Researcher: This site asks a binder for two kinds of chemistry at once. It has greasy side chains to cover, but also charged residues and loop backbone whose polar groups need partners. The target is the Polymerase beta nucleotidyltransferase domain-containing protein from Pseudomonadota, possibly a single domain of it, and the binder is a nanobody. Both are numbered sequentially along the chains given here.

Target sequence: MNIEDMKNAVAKWAVTEPIIRKAYVFGSRVRGTHKPNSDLDVAVEIYTLLGDENPLTTWICEAQRLKASIAGIVPMIIDLYWYGGAIETPCVHAGLQDGNIMVFDAEAALPT

Starting nanobody: EVQLVESGGGLVQAGGSLRLSCVASGITVSTADLAWYRQPPGNERDWVATIYNNLDFYADSVKGRFTVSRDNAKNTLYLQMNSLEPEDTATYYCWDLRNRIWGQGTLVTVSS

A model of the two together, with the target as the first chain:
């Protein structure tokens, strides 16, 4: 599966999930250092669901469902990560800084 | 304020066709990212189809049978449903990805 196919598959998944704000592919497959059977690293920024204190609470409650839904759509083994910024998720942040492609943005940047 | 109003639901026999409408106000449908979801009786809300960045995405279960389209003059999103099956029985909802607004839903019942 080439990078363009991976981008499209992850974007197709993201459009199915109302809680996804942004989605990124990253890791060895984006850097081109992967082996043929390497997992695809995916990071998501999410909205906080009504009644949850913060996005981490929402992630804890929704992560298993989200992992199942992406596995049903993307024909690769996915490592799915929540991205909460450099402070809350520093390892994911570092991975994204090493190379990423944003594949979905629910809010599409519109100036006010 | 953004509002979405679905219509066109009803009772139809298996193999039949139905067109659902989602009339929008407060947004311009021609440039919006919009989706159809459905909730079968007693089940979770399932993704059906999305227009995102002017690309059309479909759930595998409806691919080839359902088509999304827009009528910009009427500010309306459509879902054309052909070759309907009893499993398509659900309340159908329109969703605005950017504003995170649901419509009120329209019921489709497919009898065998």
């Amino acid at each position: 599966m080439n990078i363009e196919d991976m981008k499209n598959a992850v974007a197709k998944w993201a459009v199915t999930e109302p809680i996804i704000r942004k989605a990124y592919v990253f890791g060895s497959r984006v850097r081109g250092t992967h082996k043929p059977n390497s997992d695809l690293d995916v990071a998501v920024e999410i909205y906080t669901l009504l009644g949850d204190e913060n996005p981490l609470t929402t992630w804890i409650c929704e992560a298993q469902r989200l992992k199942a839904s992406i596995a049903g759509i993307v024909p690769m083994i996915i490592d799915l990560y929540w991205y909460g910024g450099a402070i809350e998720t520093p390892c994911v942040h570092a991975g994204l800084q090493d190379g990423n492609i944003m594949v979905f943005d629910a809010e599409a940047a519109l100036p006010t | 304020e953004v509002q979405l109003v679905e219509s066109g639901g009803g009772l139809v026999q298996a193999g039949g066709s139905l067109r659902l409408s989602c009339v929008a106000s407060g947004i311009t449908v021609s440039t919006a990212d919009l989706a159809w979801y459905r909730q079968p009786p007693g089940n979770e809300r399932d993704w059906v189809a999305t227009i995102y960045n002017n690309l059309d995405f479909y759930a595998d279960s409806v691919k080839g049978r359902f088509t999304v389209s827009r009528d910009n003059a009427k500010n309306t999103l459509y879902l054309q449903m052909n070759s309907l099956e009893p499993e398509d029985t659900a309340t159908y909802y329109c969703w605005d990805l950017r504003n995170r607004i649901w419509g009120q839903g329209t019921l489709v019942t497919v009898s065998s």

What does the starting interface look like?

Modeller: Every structure and every binding outcome here is a computer model's estimate, not a laboratory measurement. On the target, a helix offers Lys12, Val15 and Thr16, a strand offers Phe104 and Asp105, and loops supply Pro18, Tyr47 and the stretch from Ala106 to Thr112. The nanobody's Tyr52 and Phe57, both in CDR2, cover Val15. From CDR3, Leu97 meets Phe104, while Arg100 lies against Tyr47 and hydrogen-bonds to the backbone of Pro18. Framework residue Asp60 forms a salt bridge with Lys12.

Researcher: Start with Tyr52. What happens with tyrosine 52 to aspartate?

Modeller: The modelled interface deteriorates badly, so the starting design remains the running best. Tyr52 packs against the target's Val15, Phe104 and Asp105, and its side chain hydrogen-bonds to the backbone of Asp105. With aspartate, the model finds no placement it trusts. A likely reason is that a small, negatively charged side chain cannot replace an aromatic one on this greasy patch.

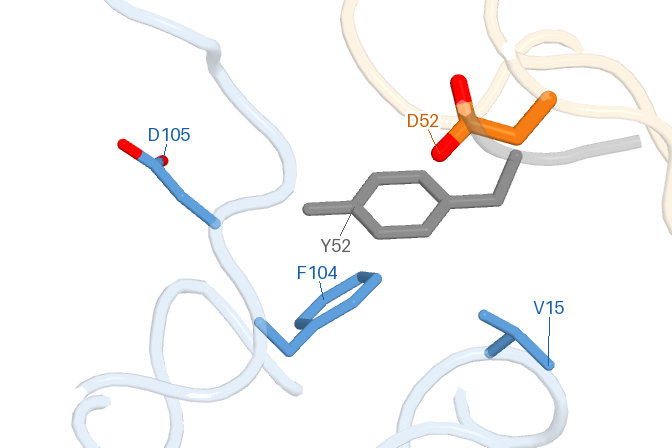
Tyrosine 52 (gray) to aspartate (orange), laid onto the earlier design's pose, with the target's Val15, Phe104 and Asp105 in blue. Each close-up shows one of several predicted models, with close polar atoms joined by dashes; the text counts only contacts that most of the models share.

Researcher: Now a triple variant: tyrosine 52 to valine, leucine 97 to valine, and arginine 100 to tyrosine.

Modeller: It ranks far lower, and the start stays in place. Before the change, Tyr52 and Leu97 both touch the target's Phe104, and Arg100 reaches Pro18 and Tyr47. Afterwards, none of the three has a dependable position. Both valines are smaller than what they replace, which may leave Phe104 poorly covered, but the three replacements cannot be judged separately.

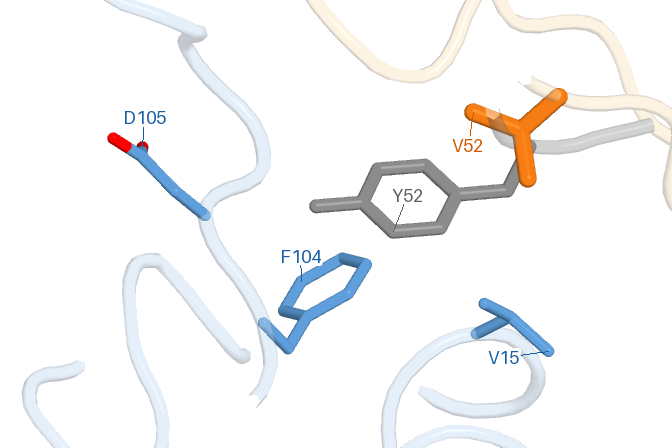
Tyrosine 52 to valine, laid onto the earlier design's pose, near the target's Val15, Phe104 and Asp105.

Researcher: Asparagine 53, also in CDR2, has no steady contact with the target. What does asparagine 53 to phenylalanine do?

Modeller: A large loss in the predictions; the start is kept. Asn53 gives up nothing obvious, yet the variant has no reliable pose. The contacts don't say why.

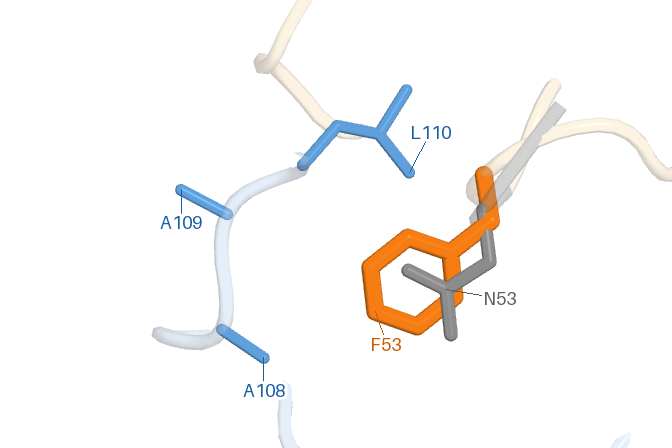
Asparagine 53 to phenylalanine, with the target's Ala108, Ala109 and Leu110.

Researcher: And phenylalanine 57 to tyrosine, which adds only a hydroxyl?

Modeller: The modelled interface improves, and this variant becomes the running best. Tyr57 keeps the packing on the target's Lys12 and Val15 that Phe57 had. The one new contact is elsewhere: the side chain of Arg98, in CDR3, now hydrogen-bonds to the backbone of Ala108. That may contribute, though how the hydroxyl would bring it about is unclear.

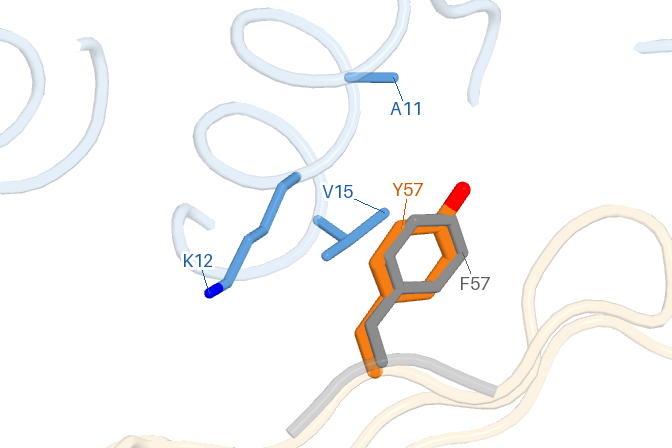
Phenylalanine 57 to tyrosine, beside the target's Ala11, Lys12 and Val15.

Researcher: Next, three together: aspartate 33 to asparagine in CDR1, asparagine 53 to phenylalanine again, and tyrosine 57 back to phenylalanine.

Modeller: This ranks higher still and is carried forward. Asn33, where Asp33 had no steady contact, hydrogen-bonds through its side chain to the target's Ala108 backbone. Phe53 now covers Ala108, Ala109 and Leu110, and Phe57 holds Lys12 and Val15 as before. Arg98 gives up its bond to Ala108 but pairs backbone to backbone with Ala106. Since position 57 is back to its original residue, this design differs from the failed phenylalanine 53 variant only by Asn33. Phe53 therefore seems to depend on that neutral partner.

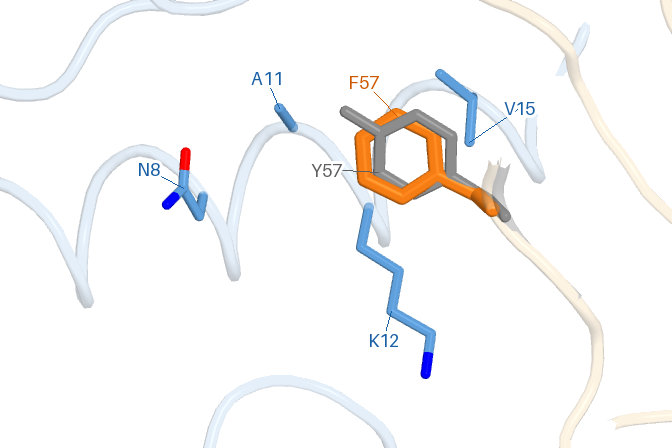
Tyrosine 57 to phenylalanine, with the target's Asn8, Ala11, Lys12 and Val15.

Researcher: Another triple: threonine 31 to serine, threonine 50 to tyrosine, and phenylalanine 57 to leucine.

Modeller: The predicted ranking drops steeply, and the running best is unchanged. Thr31 had been touching the target's Leu110, Thr50 had been on Val15, and Phe57 on Lys12 and Val15. The model can no longer place any of them with confidence. A bulky tyrosine at position 50 may crowd the Val15 contact, but nothing here separates it from the other two replacements.

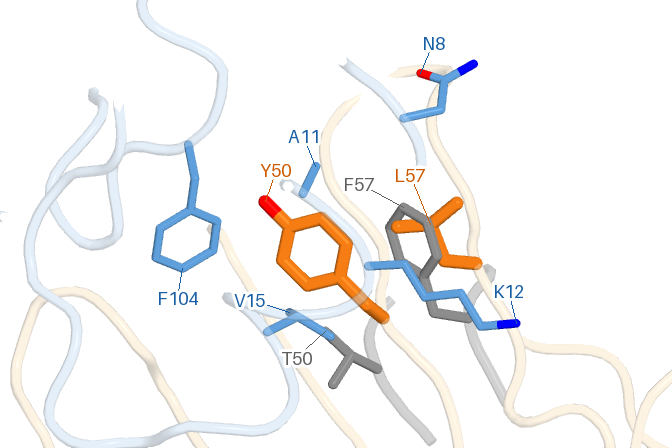
Phenylalanine 57 to leucine and threonine 50 to tyrosine, near the target's Asn8, Ala11, Lys12, Val15 and Phe104.

Researcher: What about going smaller at that position, threonine 50 to alanine?

Modeller: The interface improves in the model, giving a new running best. Ala50 still packs on the target's Val15. Leu97 now reaches Val15 too, and the backbone of Tyr58 hydrogen-bonds to Lys12. A plausible reading is that a smaller, nonpolar side chain permits a closer fit around Val15.

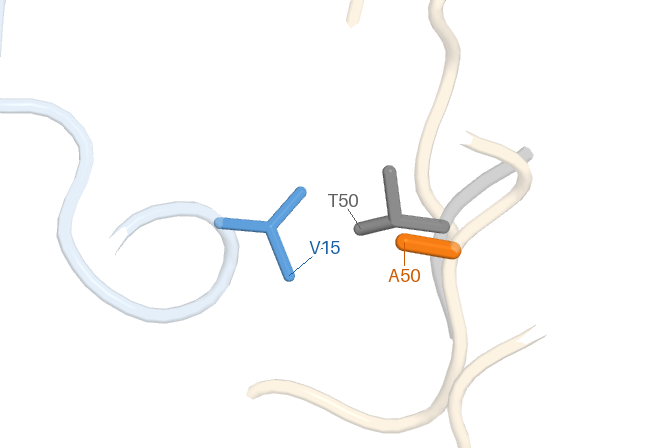
Threonine 50 to alanine, facing the target's Val15.

Researcher: The background has changed, so does tyrosine 52 to aspartate fare differently now?

Modeller: No, it again ranks far lower, and the running best stands. In this design Tyr52 packs on the target's Phe104 and bonds to the backbone of Asp105. The aspartate variant has no trustworthy pose. Putting a negative charge close to the target's Asp105 probably adds to the loss of the aromatic ring.

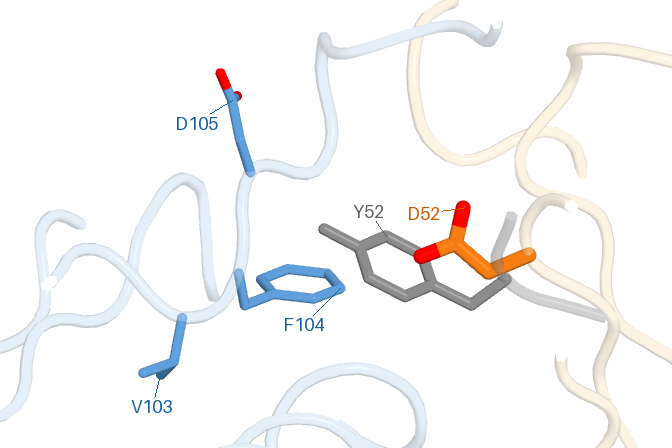
Tyrosine 52 to aspartate in the newer design, laid onto the earlier pose, with the target's Val103, Phe104 and Asp105.

Researcher: Then a variant with tyrosine 52 to phenylalanine, tyrosine 58 to glutamine, and arginine 98 to aspartate.

Modeller: Much worse in the predictions, and not adopted. Tyr58 had contributed a backbone bond to Lys12. Arg98 had paired with Ala106 through its backbone, while its side chain packed on Glu107 and bonded to that residue's backbone. All of this becomes uncertain. Reversing the charge at position 98, next to the target's acidic Glu107, is a likely problem, though the three replacements share the result.

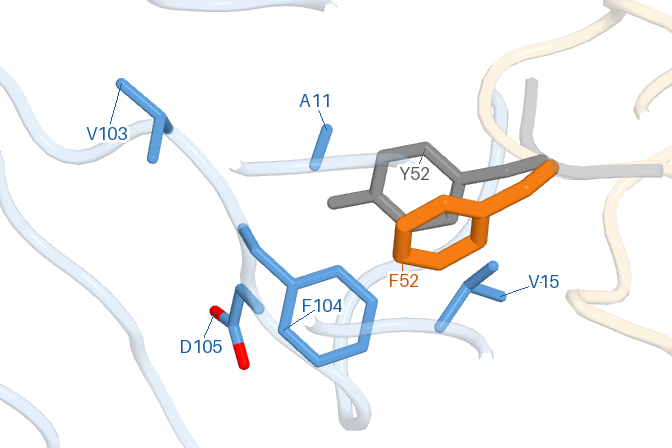
Tyrosine 52 to phenylalanine, laid onto the earlier design's pose, near the target's Ala11, Val15, Val103, Phe104 and Asp105.

Researcher: Take arginine 100 to threonine by itself.

Modeller: The modelled interface deteriorates severely, so Arg100 stays. It had packed on the target's Tyr47 and hydrogen-bonded to the backbone of Pro18; Thr100 makes no steady contact. Tyr52 picks up Val15, but Arg98 loses its backbone pairing with Ala106. Threonine is probably too short to do arginine's work here.

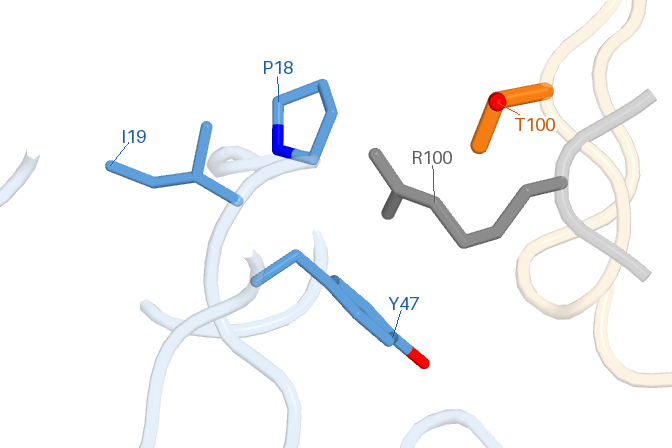
Arginine 100 to threonine, with the target's Pro18, Ile19 and Tyr47.

Researcher: Now tyrosine 52 to phenylalanine alone, so that only the hydroxyl goes.

Modeller: It ranks far lower, and the running best holds. Phe52 still packs on the target's Phe104 and even gains Val15, but the hydrogen bond to Asp105's backbone is gone. Phe57 also loses Ala11, and Leu97 loses Val15. With the ring retained, the missing hydroxyl is the simplest explanation.

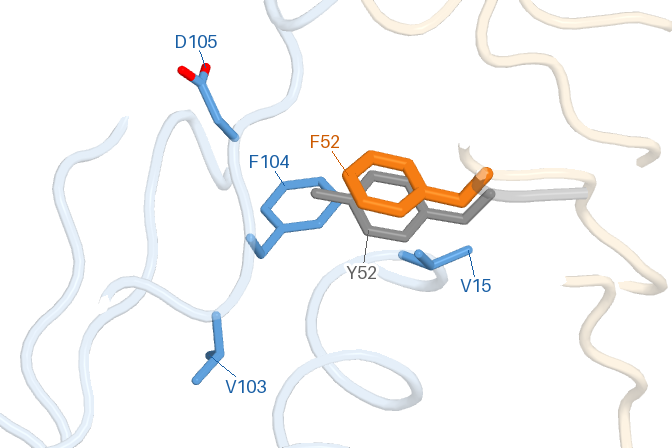
Tyrosine 52 to phenylalanine, with the target's Val15, Val103, Phe104 and Asp105.

Researcher: Three at once: phenylalanine 57 to leucine, arginine 98 to tyrosine, and arginine 100 to glutamine.

Modeller: A heavy predicted loss; nothing is carried forward. Phe57 had covered the target's Ala11, Lys12 and Val15, and the two arginines had served Ala106, Glu107, Pro18 and Tyr47. No replacement settles into a credible position. Two positive charges disappear, which may matter beside Glu107, but the blame cannot be divided.

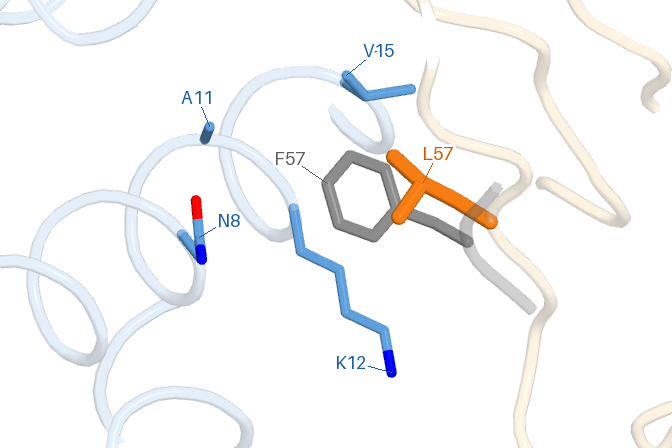
Phenylalanine 57 to leucine, beside the target's Asn8, Ala11, Lys12 and Val15.

Researcher: And larger side chains: threonine 31 to leucine, tyrosine 52 to tryptophan, and phenylalanine 57 to tyrosine?

Modeller: This variant falls far below the running best, which is retained. Thr31 had packed on the target's Leu110 and paired with it backbone to backbone; that contact and those of Tyr52 and Phe57 are no longer modelled reliably. Tryptophan is bulkier than tyrosine and lacks its hydroxyl, a probable handicap near Asp105, although it is not tested alone.

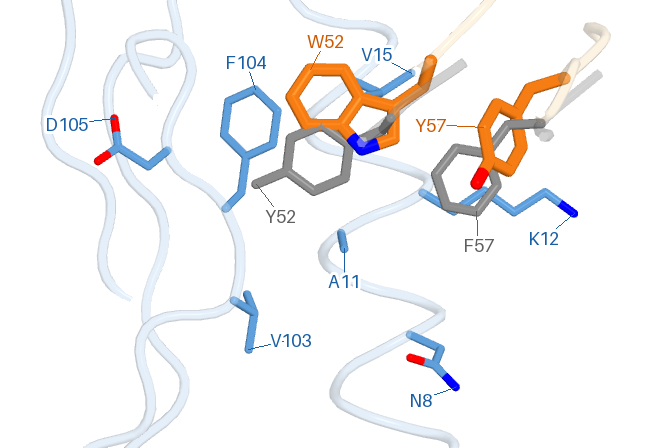
Tyrosine 52 to tryptophan and phenylalanine 57 to tyrosine, around the target's Asn8, Ala11, Lys12, Val15, Val103, Phe104 and Asp105.

Researcher: Next, threonine 31 to arginine, tyrosine 52 to aspartate, and arginine 100 to lysine.

Modeller: Again the interface deteriorates sharply in the model, and the running best is kept. None of the three has a dependable pose. Aspartate 52 has already failed twice by itself, so it may account for much of this. That leaves Arg31 and Lys100 unjudged.

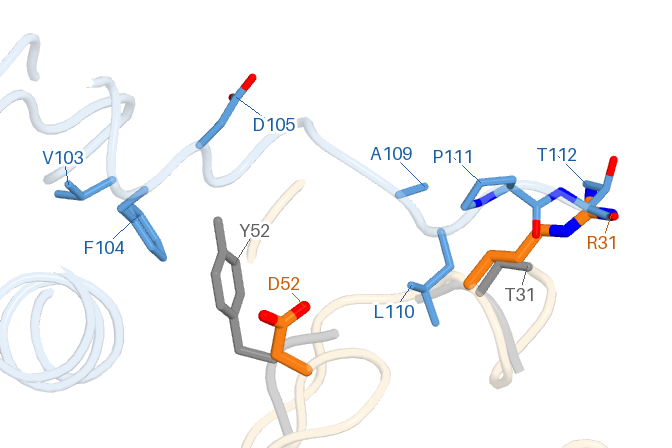
Tyrosine 52 to aspartate and threonine 31 to arginine, laid onto the earlier design's pose, with the target's Val103 to Asp105 and Ala109 to Thr112.

Researcher: Leucine 97 to lysine?

Modeller: Far lower in the ranking, so Leu97 remains. It had packed on the target's Val15 and Phe104, and Lys97 has no reliable placement. A charged side chain is probably a poor match for two greasy neighbours.

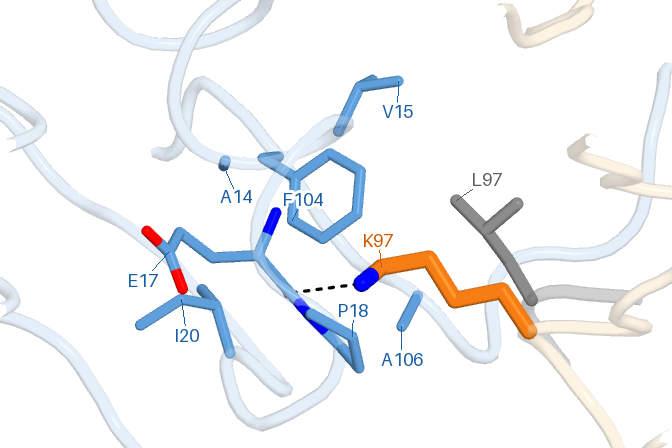
Leucine 97 to lysine, near the target's Ala14, Val15, Glu17, Pro18, Ile20, Phe104 and Ala106.

Researcher: And serine 30 to asparagine, in CDR1?

Modeller: The predicted ranking is essentially level, so the running best is not replaced. Ser30 only grazes the target's Leu110, and Asn30 does the same, which fits a position at the edge of the contact.

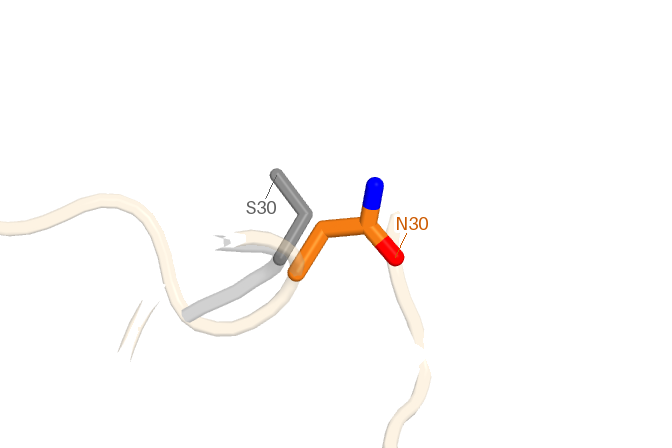
Serine 30 to asparagine, with no target residue close enough to be drawn.

Researcher: Which design finishes as the overall best?

Modeller: The one carrying Asn33, Phe53 and Ala50, with phenylalanine at position 57 as in the start. It is predicted to be far better than the starting design, with a confidently modelled interface. Whether it really binds is unknown.

Final nanobody: EVQLVESGGGLVQAGGSLRLSCVASGITVSTANLAWYRQPPGNERDWVAAIYFNLDFYADSVKGRFTVSRDNAKNTLYLQMNSLEPEDTATYYCWDLRNRIWGQGTLVTVSS

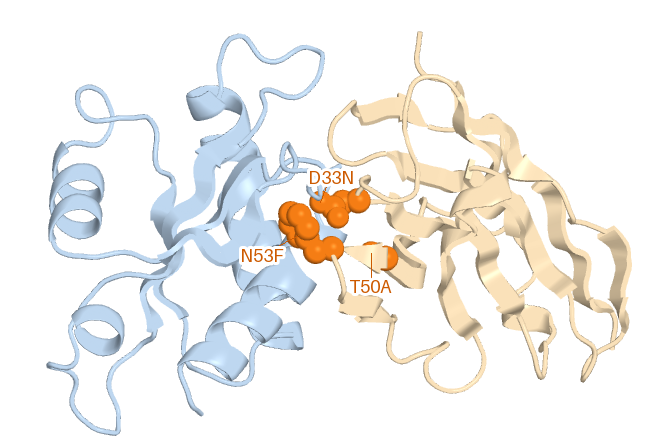
The whole final complex, target in pale blue and nanobody in pale orange, with the side chains that differ from the start as orange spheres.

Researcher: So what does this target want from a binder?

Modeller: The predictions favor tyrosine at position 52 most clearly: it offers a ring for the target's Phe104 and a hydroxyl for the backbone of Asp105. Phenylalanine and aspartate each fail there alone; valine and tryptophan fail only in company. Position 97 wants a greasy side chain such as leucine against Val15 and Phe104, and not lysine. Position 100 wants arginine's reach to Pro18 and Tyr47, and threonine falls short.

Position 50 favors small alanine beside Val15. Asparagine 33 and phenylalanine 53 look best as a pair over Ala108 to Leu110, since phenylalanine 53 fails without its partner. An aromatic residue suits position 57, where tyrosine also did well in the early background; leucine there was tested only alongside other changes. Arginine 98 is worth keeping near Glu107, with the same reservation about its alternatives. Above all, the predictions advise against placing a negative charge at position 52 or trimming the side chains that reach the target's backbone.